Shaping a minibinder against CheW

A patch of nonpolar and aromatic side chains bordered by charged ones poses a chemical problem: a binder must shield the greasy surface from water without crowding it or burying an unpaired charge. Here the patch spans helices, strands and loops of the purine-binding chemotaxis protein CheW from a Clostridia bacterium, and the partner is a helical minibinder of 86 residues. Nothing was assayed, so every structure and every effect on binding is a model's prediction.

Target sequence: MLKLIEVAKGGLFMVEYQFIVFSLNAEEFGLPVGTVREIVQPQKIVKLPQSSELIEGVISLRKEVIPVIDLKKRFYGITTENLETNRIIIVGLDGWLVGILVDDVSEVVSLQAKNIASLPPFVQQVVTGCGLQGIGKLKERIVILLDLAQAFSGAEKNLLQEVVN

Starting binder: MEEIFALLGRAVVRLGDIRLLMRYLRAYLRMREDPEPFREALRQAGSREDLIRRFSEEIFRGADPGEDPEERARALYRAALEVLRQ

Here is the predicted structure of the unmutated complex.
């Protein structure tokens, strides 16, 4: 669900949606700012024996164990290789945390509703399983807007929650 | 044009390949920005099957690293023909 942010500009209030922009395989994606708890530098991800293919591993952050998912691997089948430029975005999902390993985090953008394209039903049906909310248009750039709560099945969410403990 | 994209979308879902879903989305976005390559495919196709083949090839225009676009396009085309037969 996109979070509305009211912004005063020139004596008028405008409704804008704010997203943190990150990259996977040279494509730009956006996460609603309200879902992001923090963005951390690359850390050693501790691999779990016999873990699901979904979970890259875990990190420890201020005494919390956080499962980490490699979205590039999920979306493109490509293992993330550049650890120095990588970031881990810590996202809050219904009271628990997940880390998302990404290629880079570039900026925060504000989009008005007119810059967020909805997809026709025949396209939306295809991309529902990826958690796609819509497409943001920034000048000459396309940003794929994600809702991570919708990107995971119930079974996948259970696996992620089991690791937290 | 939308009918063919809808058919290809069903084939993409059947294949269950998230990477292919991303390809399909990018092709749809290209079509919205510049539909001429797809319009040309409509003008040149000699049959519905030929149109499906041409759209499948256009979906894979522009290679990703490690991808064989001709092989991927043929796989999508074959899956779309199976969807058409149901």
């Amino acid at each position: 669900m996109l979070k509305l942010i009211e912004v005063a500009k020139g004596g008028l209030f405008m409704v804008e949606y704010q997203f943190i922009v990150f990259s996977l395989n040279a494509e730009e994606f956006g996460l609603p700012v309200g879902t992001v708890r923090e963005i951390v530098q690359p850390q050693k991800i501790v691999k779990l024996p016999q873990s699901s293919e979904l979970i890259e591993g875990v990190i420890s952050l201020r005494k919390e164990v956080i499962p980490v998912i490699d979205l590039k691997k999920r979306f493109y089948g490509i293992t993330t290789e550049n650890l120095e430029t990588n970031r881990i975005i810590i996202v809050g999902l219904d009271g628990w945390l997940v880390g998302i390993l990404v290629d880079d985090v570039s900026e925060v953008v504000s989009l008005q509703a007119k810059n967020i394209a909805s997809l026709p039903p025949f396209v939306q049906q295809v991309v529902t399983g990826c958690g796609l909310q819509g497409i943001g248009k920034l000048k000459e750039r396309i940003v794929i807007l994600l809702d991570l709560a919708q990107a995971f099945s119930g079974a996948e969410k259970n696996l992620l929650q089991e690791v937290v403990n | 044009m939308e009918e063919i994209f809808a058919l290809l979308g069903r084939a993409v879902v059947r294949l269950g390949d998230i990477r292919l879903l991303m390809r399909y989305l990018r092709a749809y976005l290209r079509m919205r920005e510049d539909p001429e390559p797809f319009r040309e495919a409509l003008r040149q196709a000699g049959s519905r099957e030929d149109l499906i083949r041409r759209f499948s090839e256009e979906i894979f225009r522009g290679a990703d690293p490690g991808e064989d676009p001709e092989e991927r396009a043929r796989a999508l085309y074959r899956a779309a023909l199976e969807v058409l037969r149901q």

At the start, the binder's helix 2 makes most of the contacts, while helix 1 rests against target F122 and V126. Each mutant is built on the best design so far, called the reference, and compared with it. All edits are to the binder.

1. Following E2→Q, V12→T and L29→A, the complex shows impaired predicted binding. In helix 1, E2 lies against target F122 and V12 grazes target V126, while L29 in helix 2 covers target I135. The mutant has no reliable pose, so its contacts cannot be read. Alanine's shorter reach and threonine's added polarity could both reduce nonpolar coverage.

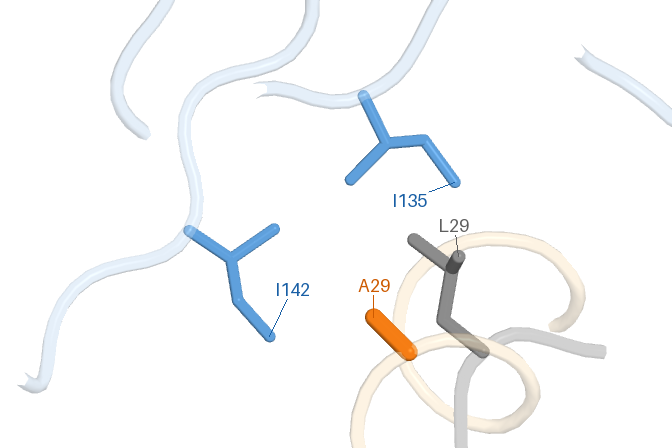
L29→A beside target I135 and I142, with the old side chain gray, the new one orange and the target's residues blue. Throughout, dashed lines are the polar contacts of just the one model drawn; a bond that most other predictions lack is treated as absent in the text.

2. The model says Y24→E with D64→E weakens the interface. The ring of Y24, in helix 2, lies across target V123 and V126, whereas loop residue D64 only brushes target N25. Again the binder cannot be placed with confidence. The likelier culprit is the carboxylate at 24, since valines offer nothing to replace the water it would shed.

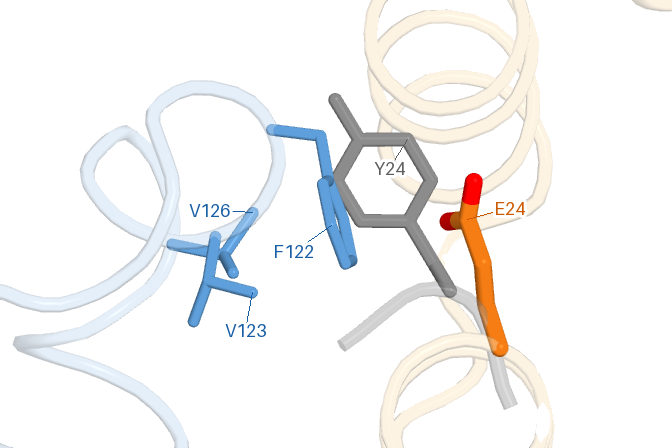
Y24→E with target F122, V123 and V126.

3. Introduce A6→I, R26→Q and D64→E, and what you get is a predicted decline in binding. A6 in helix 1 sits against target F122, and R26 in helix 2 against target E27. Isoleucine may crowd the first contact, and glutamine removes a positive charge next to an acid. With no dependable pose, both explanations remain conjecture.

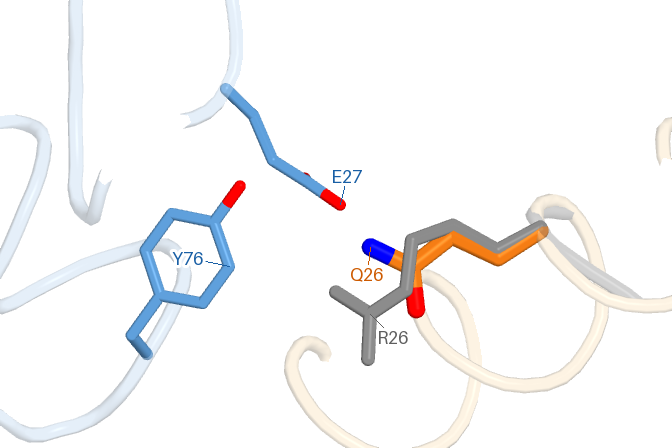
R26→Q, overlaid on the earlier design's pose, with target E27 and Y76.

4. Carrying F5→Y and L29→I, the binder forms a modelled interaction that roughly matches that of the reference. Position 5 in helix 1 goes from grazing target F122 to resting on it. I29 keeps target I135 and adds target I144, and binder E33 now meets target I142. These conservative swaps seem tolerated, but the extra contacts bring no clear gain, and the starting design remains the reference.

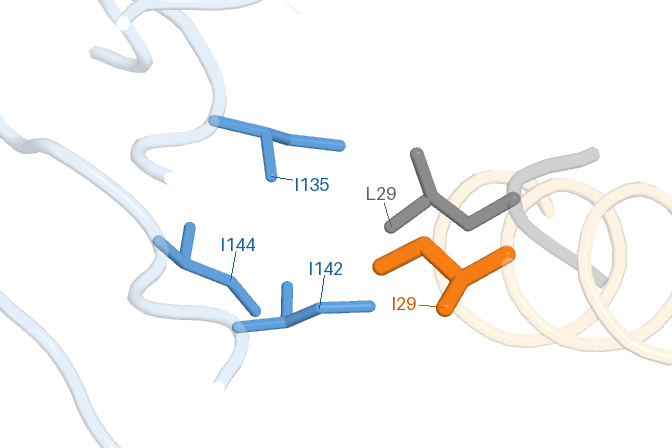
L29→I with target I135, I142 and I144.

5. Given E2→Y, G9→D and L25→V, the mutant is expected to fall short of the reference in binding. L25 in helix 2 nestles among target L119, L132 and I135, and valine may be too short to fill that space. Aspartate adds a charge where G9 skims target V126, and tyrosine replaces the glutamate against target F122. No trustworthy pose emerges to separate these effects.

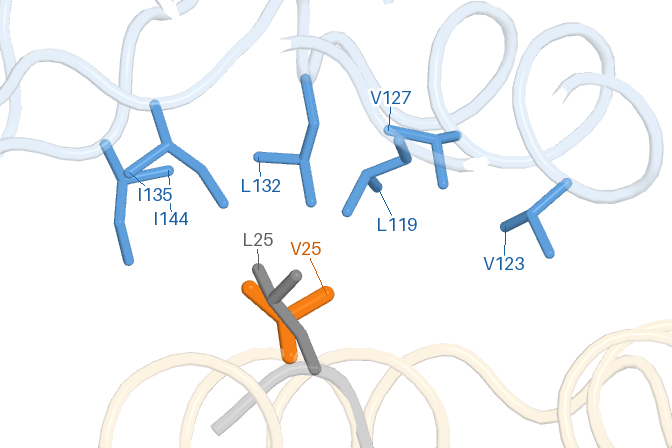
L25→V among target L119, V123, V127, L132, I135 and I144.

6. Following E33→R and F38→W, the complex shows improved predicted binding. E33 in helix 2 forms a salt bridge with target K137, but its replacement has no lasting target contact, and binder R32 now lies near that lysine, like charge to like. Position 38 in helix 3 has no stable contact with either side chain. The contacts do not explain the gain, though the salt bridge appears dispensable. This mutant becomes the reference.

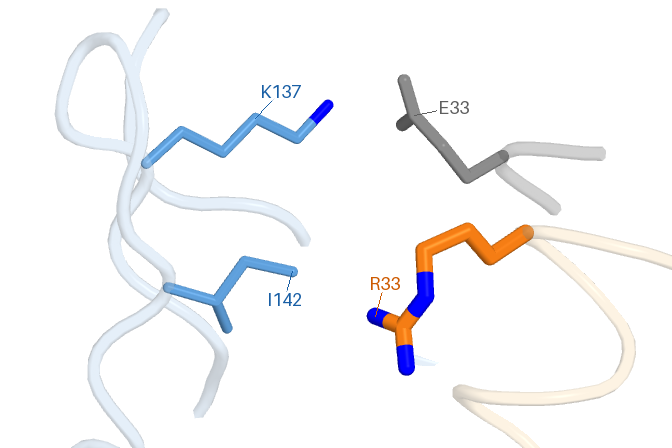
E33→R with target K137 and I142.

7. The model says I18→V with L25→S greatly weakens the interface. In the reference, I18 in helix 2 leans on target R74 and F75, and L25 now sits among target V127, L132 and I144. The mutant finds no convincing pose. Both edits remove hydrocarbon, and serine probably costs more by bringing a small polar group to a greasy pocket.

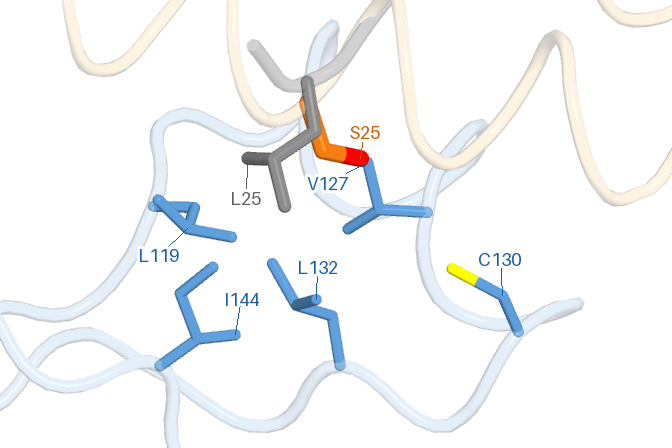
L25→S among target L119, V127, C130, L132 and I144.

8. Introduce L21→R, E57→R and R74→E, and what you get is a large predicted improvement in binding. L21 in helix 2 touches target V126 and G129. Arginine lies along target V126 and C130 and hydrogen-bonds to the V126 backbone, so its stem covers nonpolar surface while its polar end has a partner. Binder L25 also picks up target L119. Binder positions 57 and 74, in helices 4 and 5, hold no steady target contact before or after. R21 is thus the plausible source of the gain, although it is not tested alone. All three edits pass into the new reference.

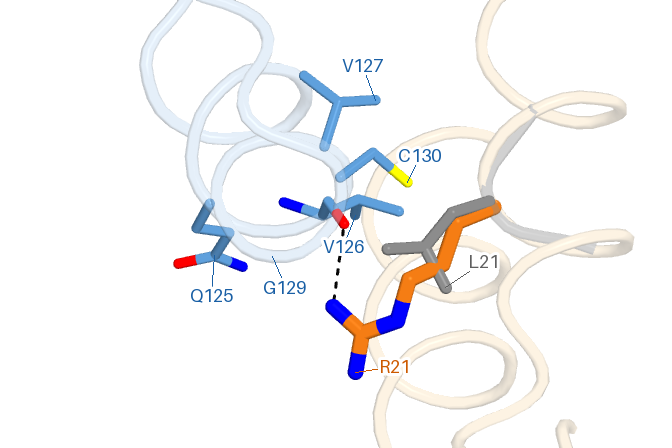
L21→R with target Q125, V126, V127, G129 and C130.

9. Carrying F5→W and D64→E, the binder forms a predicted interaction about as strong as that of the reference, which stays in place. Tryptophan rests on target F122 just as phenylalanine does, and position 64 still only skims target Y76. Position 5 seems to accept any of the aromatic rings tried. The apparent indifference to D64→E also hints that other edits caused the losses in mutants 2 and 3.

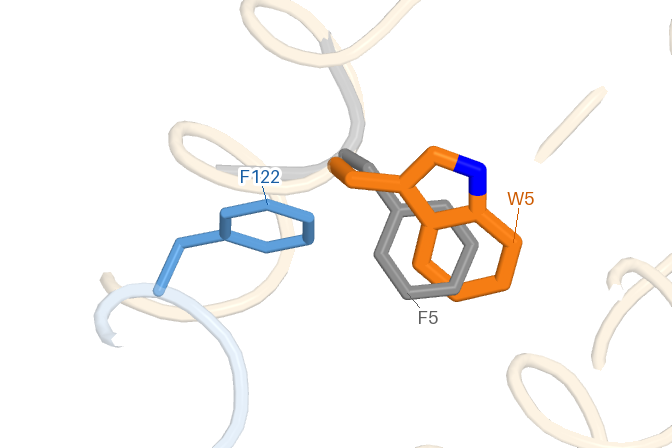
F5→W beside target F122.

10. Given V13→M, L25→F and Y28→W, the mutant is expected to surpass the reference in binding. In helix 1, the longer M13 keeps target V126 and reaches target Q125. F25 meets the same target residues as leucine, L119, V127, L132 and I144, with a larger side chain. Further along helix 2, W28 keeps target L119, P120 and V123 but gives up target F122, while binder M22 gains target L132. Fuller nonpolar packing probably accounts for the gain, but the three edits share the credit. This mutant is the new reference.

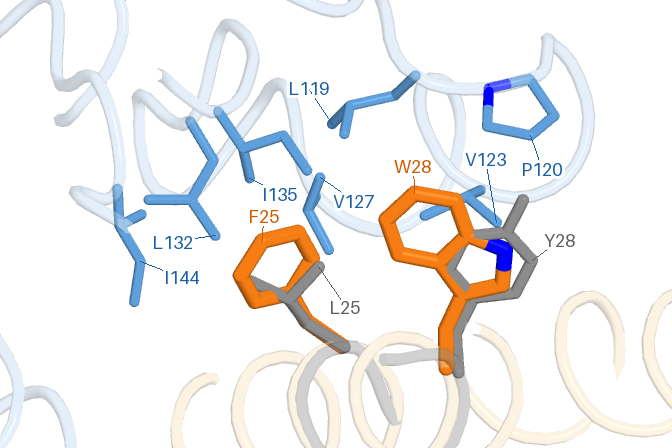
L25→F and Y28→W with target L119, P120, V123, V127, L132, I135 and I144.

11. Following R21→L and F25→L, the complex shows severely impaired predicted binding. L21 touches target V126, G129 and C130 but cannot make arginine's hydrogen bond. L25 keeps target V127 and meets target I135, while losing target L119, L132 and I144. Binder V12 also loses target V126, and binder M22 loses target L132. Undoing these two earlier edits shows that they matter as a pair in the model, without revealing each one's share.

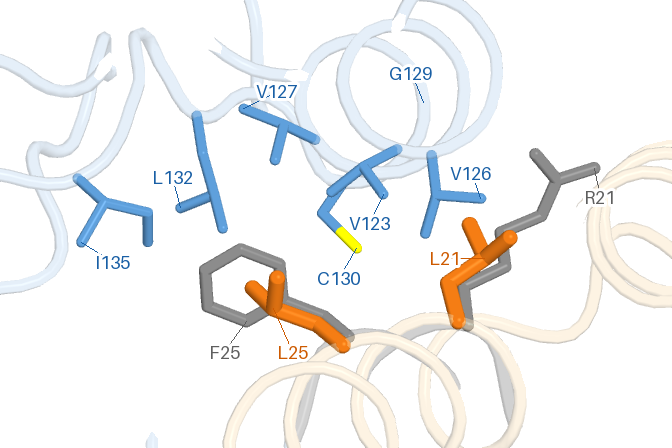
F25→L and R21→L with target V123, V126, V127, G129, C130, L132 and I135.

12. The model says Y24→V, W28→V and L29→M together weaken the interface sharply. V24 keeps target V126 but loses target V123. V28 touches target F122 and V123, leaving target L119 and P120 behind. M29 sits more firmly on target I135 than leucine does, yet binder A6 and M13 slip off target F122 and Q125, respectively. Valines likely cover too little of the surface that the two rings span.

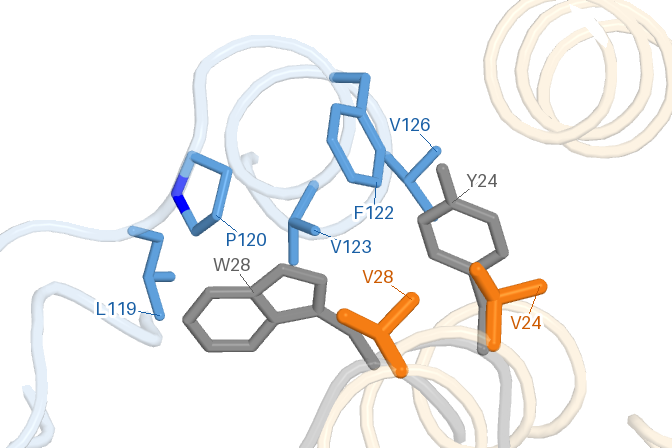
W28→V and Y24→V with target L119, P120, F122, V123 and V126.

13. Introduce F25→Y and D64→N, and what you get is a computed decline in binding. Y25 has the same target neighbours as phenylalanine, and N64 still just brushes target Y76. Binder R19 even gains a hydrogen bond to the backbone of target K73. The contacts alone do not account for the loss, but burying a hydroxyl among aliphatic side chains is a plausible cost.

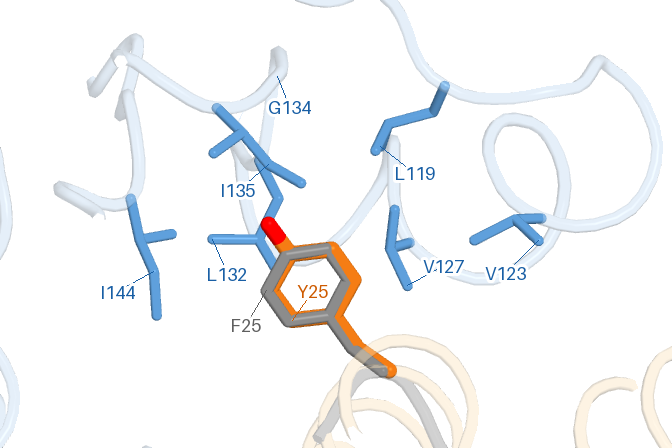
F25→Y among target L119, V123, V127, L132, G134, I135 and I144.

14. Carrying A6→V, V12→P and R26→K, the binder forms a modelled interaction far weaker than that of the reference. V6 keeps target F122 and adds target Q125, and K26 rests on target Y76 as arginine does. P12, however, loses valine's contact with target V126. Among other shifts, binder M13 leaves target Q125, and binder R21 packs against target V127 instead of V126. Proline lacks the amide hydrogen that a helix relies on, so distortion of helix 1 is a reasonable suspicion.

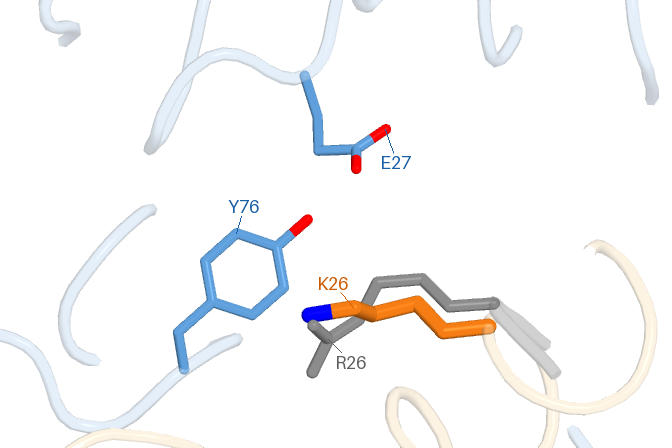
R26→K with target E27 and Y76.

15. Given M13→I, R21→L and Q44→R, the mutant is expected to bind less well than the reference. I13 retains target Q125 and V126, and position 44 in helix 3 has no lasting target contact in either form. L21 touches target V126, G129 and C130, but the backbone hydrogen bond is gone, and binder M22 loses target C130. This echoes mutant 11 and supports a role for R21, still without isolating it.

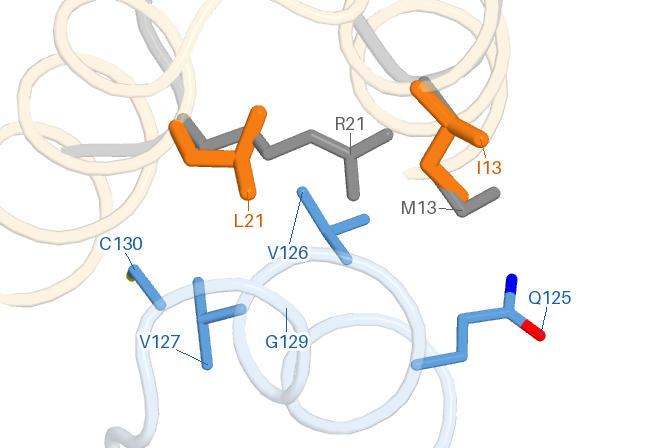
R21→L and M13→I with target Q125, V126, V127, G129 and C130.

The best design overall is mutant 10, which carries V13→M, L21→R, L25→F, Y28→W, E33→R, F38→W, E57→R and R74→E. It has a confidently modelled interface and is predicted to bind far better than the start.

Final binder: MEEIFALLGRAVMRLGDIRLRMRYFRAWLRMRRDPEPWREALRQAGSREDLIRRFSREIFRGADPGEDPEERAEALYRAALEVLRQ

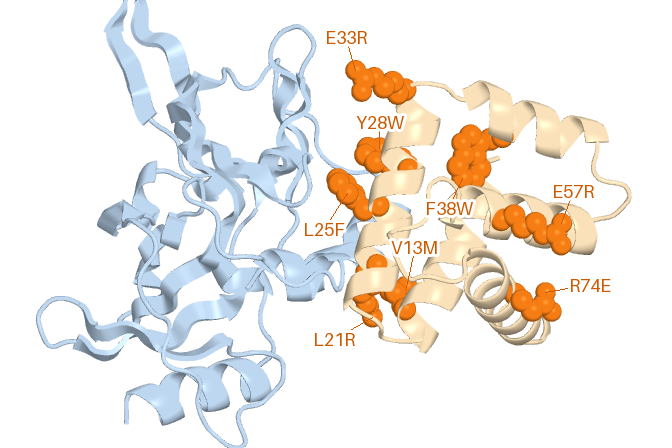
The whole final complex, with the target pale blue, the binder pale orange and the side chains that differ from the start as orange spheres.

The predictions favor a binder whose helix 2 lays large, mostly nonpolar side chains across CheW. Position 25 does best with phenylalanine among target L119, V127, L132 and I144. Positions 24 and 28 suit broad aromatic rings, tyrosine over target V123 and V126 and tryptophan over target L119, P120 and V123. Position 21 favors arginine, which can both pack and hydrogen-bond to the backbone of target V126. Binder I18 and M22 extend the nonpolar cover to target F75 and C130. In helix 1, an aromatic residue at 5 and alanine at 6 suit target F122, while V12 and M13 cover target V126. The salt bridge to target K137 appears unnecessary.

Because every mutant combines edits, the warnings are inferences too. The predictions argue against small or hydroxyl-bearing side chains at 25, an acid at 24, shrinking the rings at 24 and 28, returning to leucine at 21, and proline in helix 1.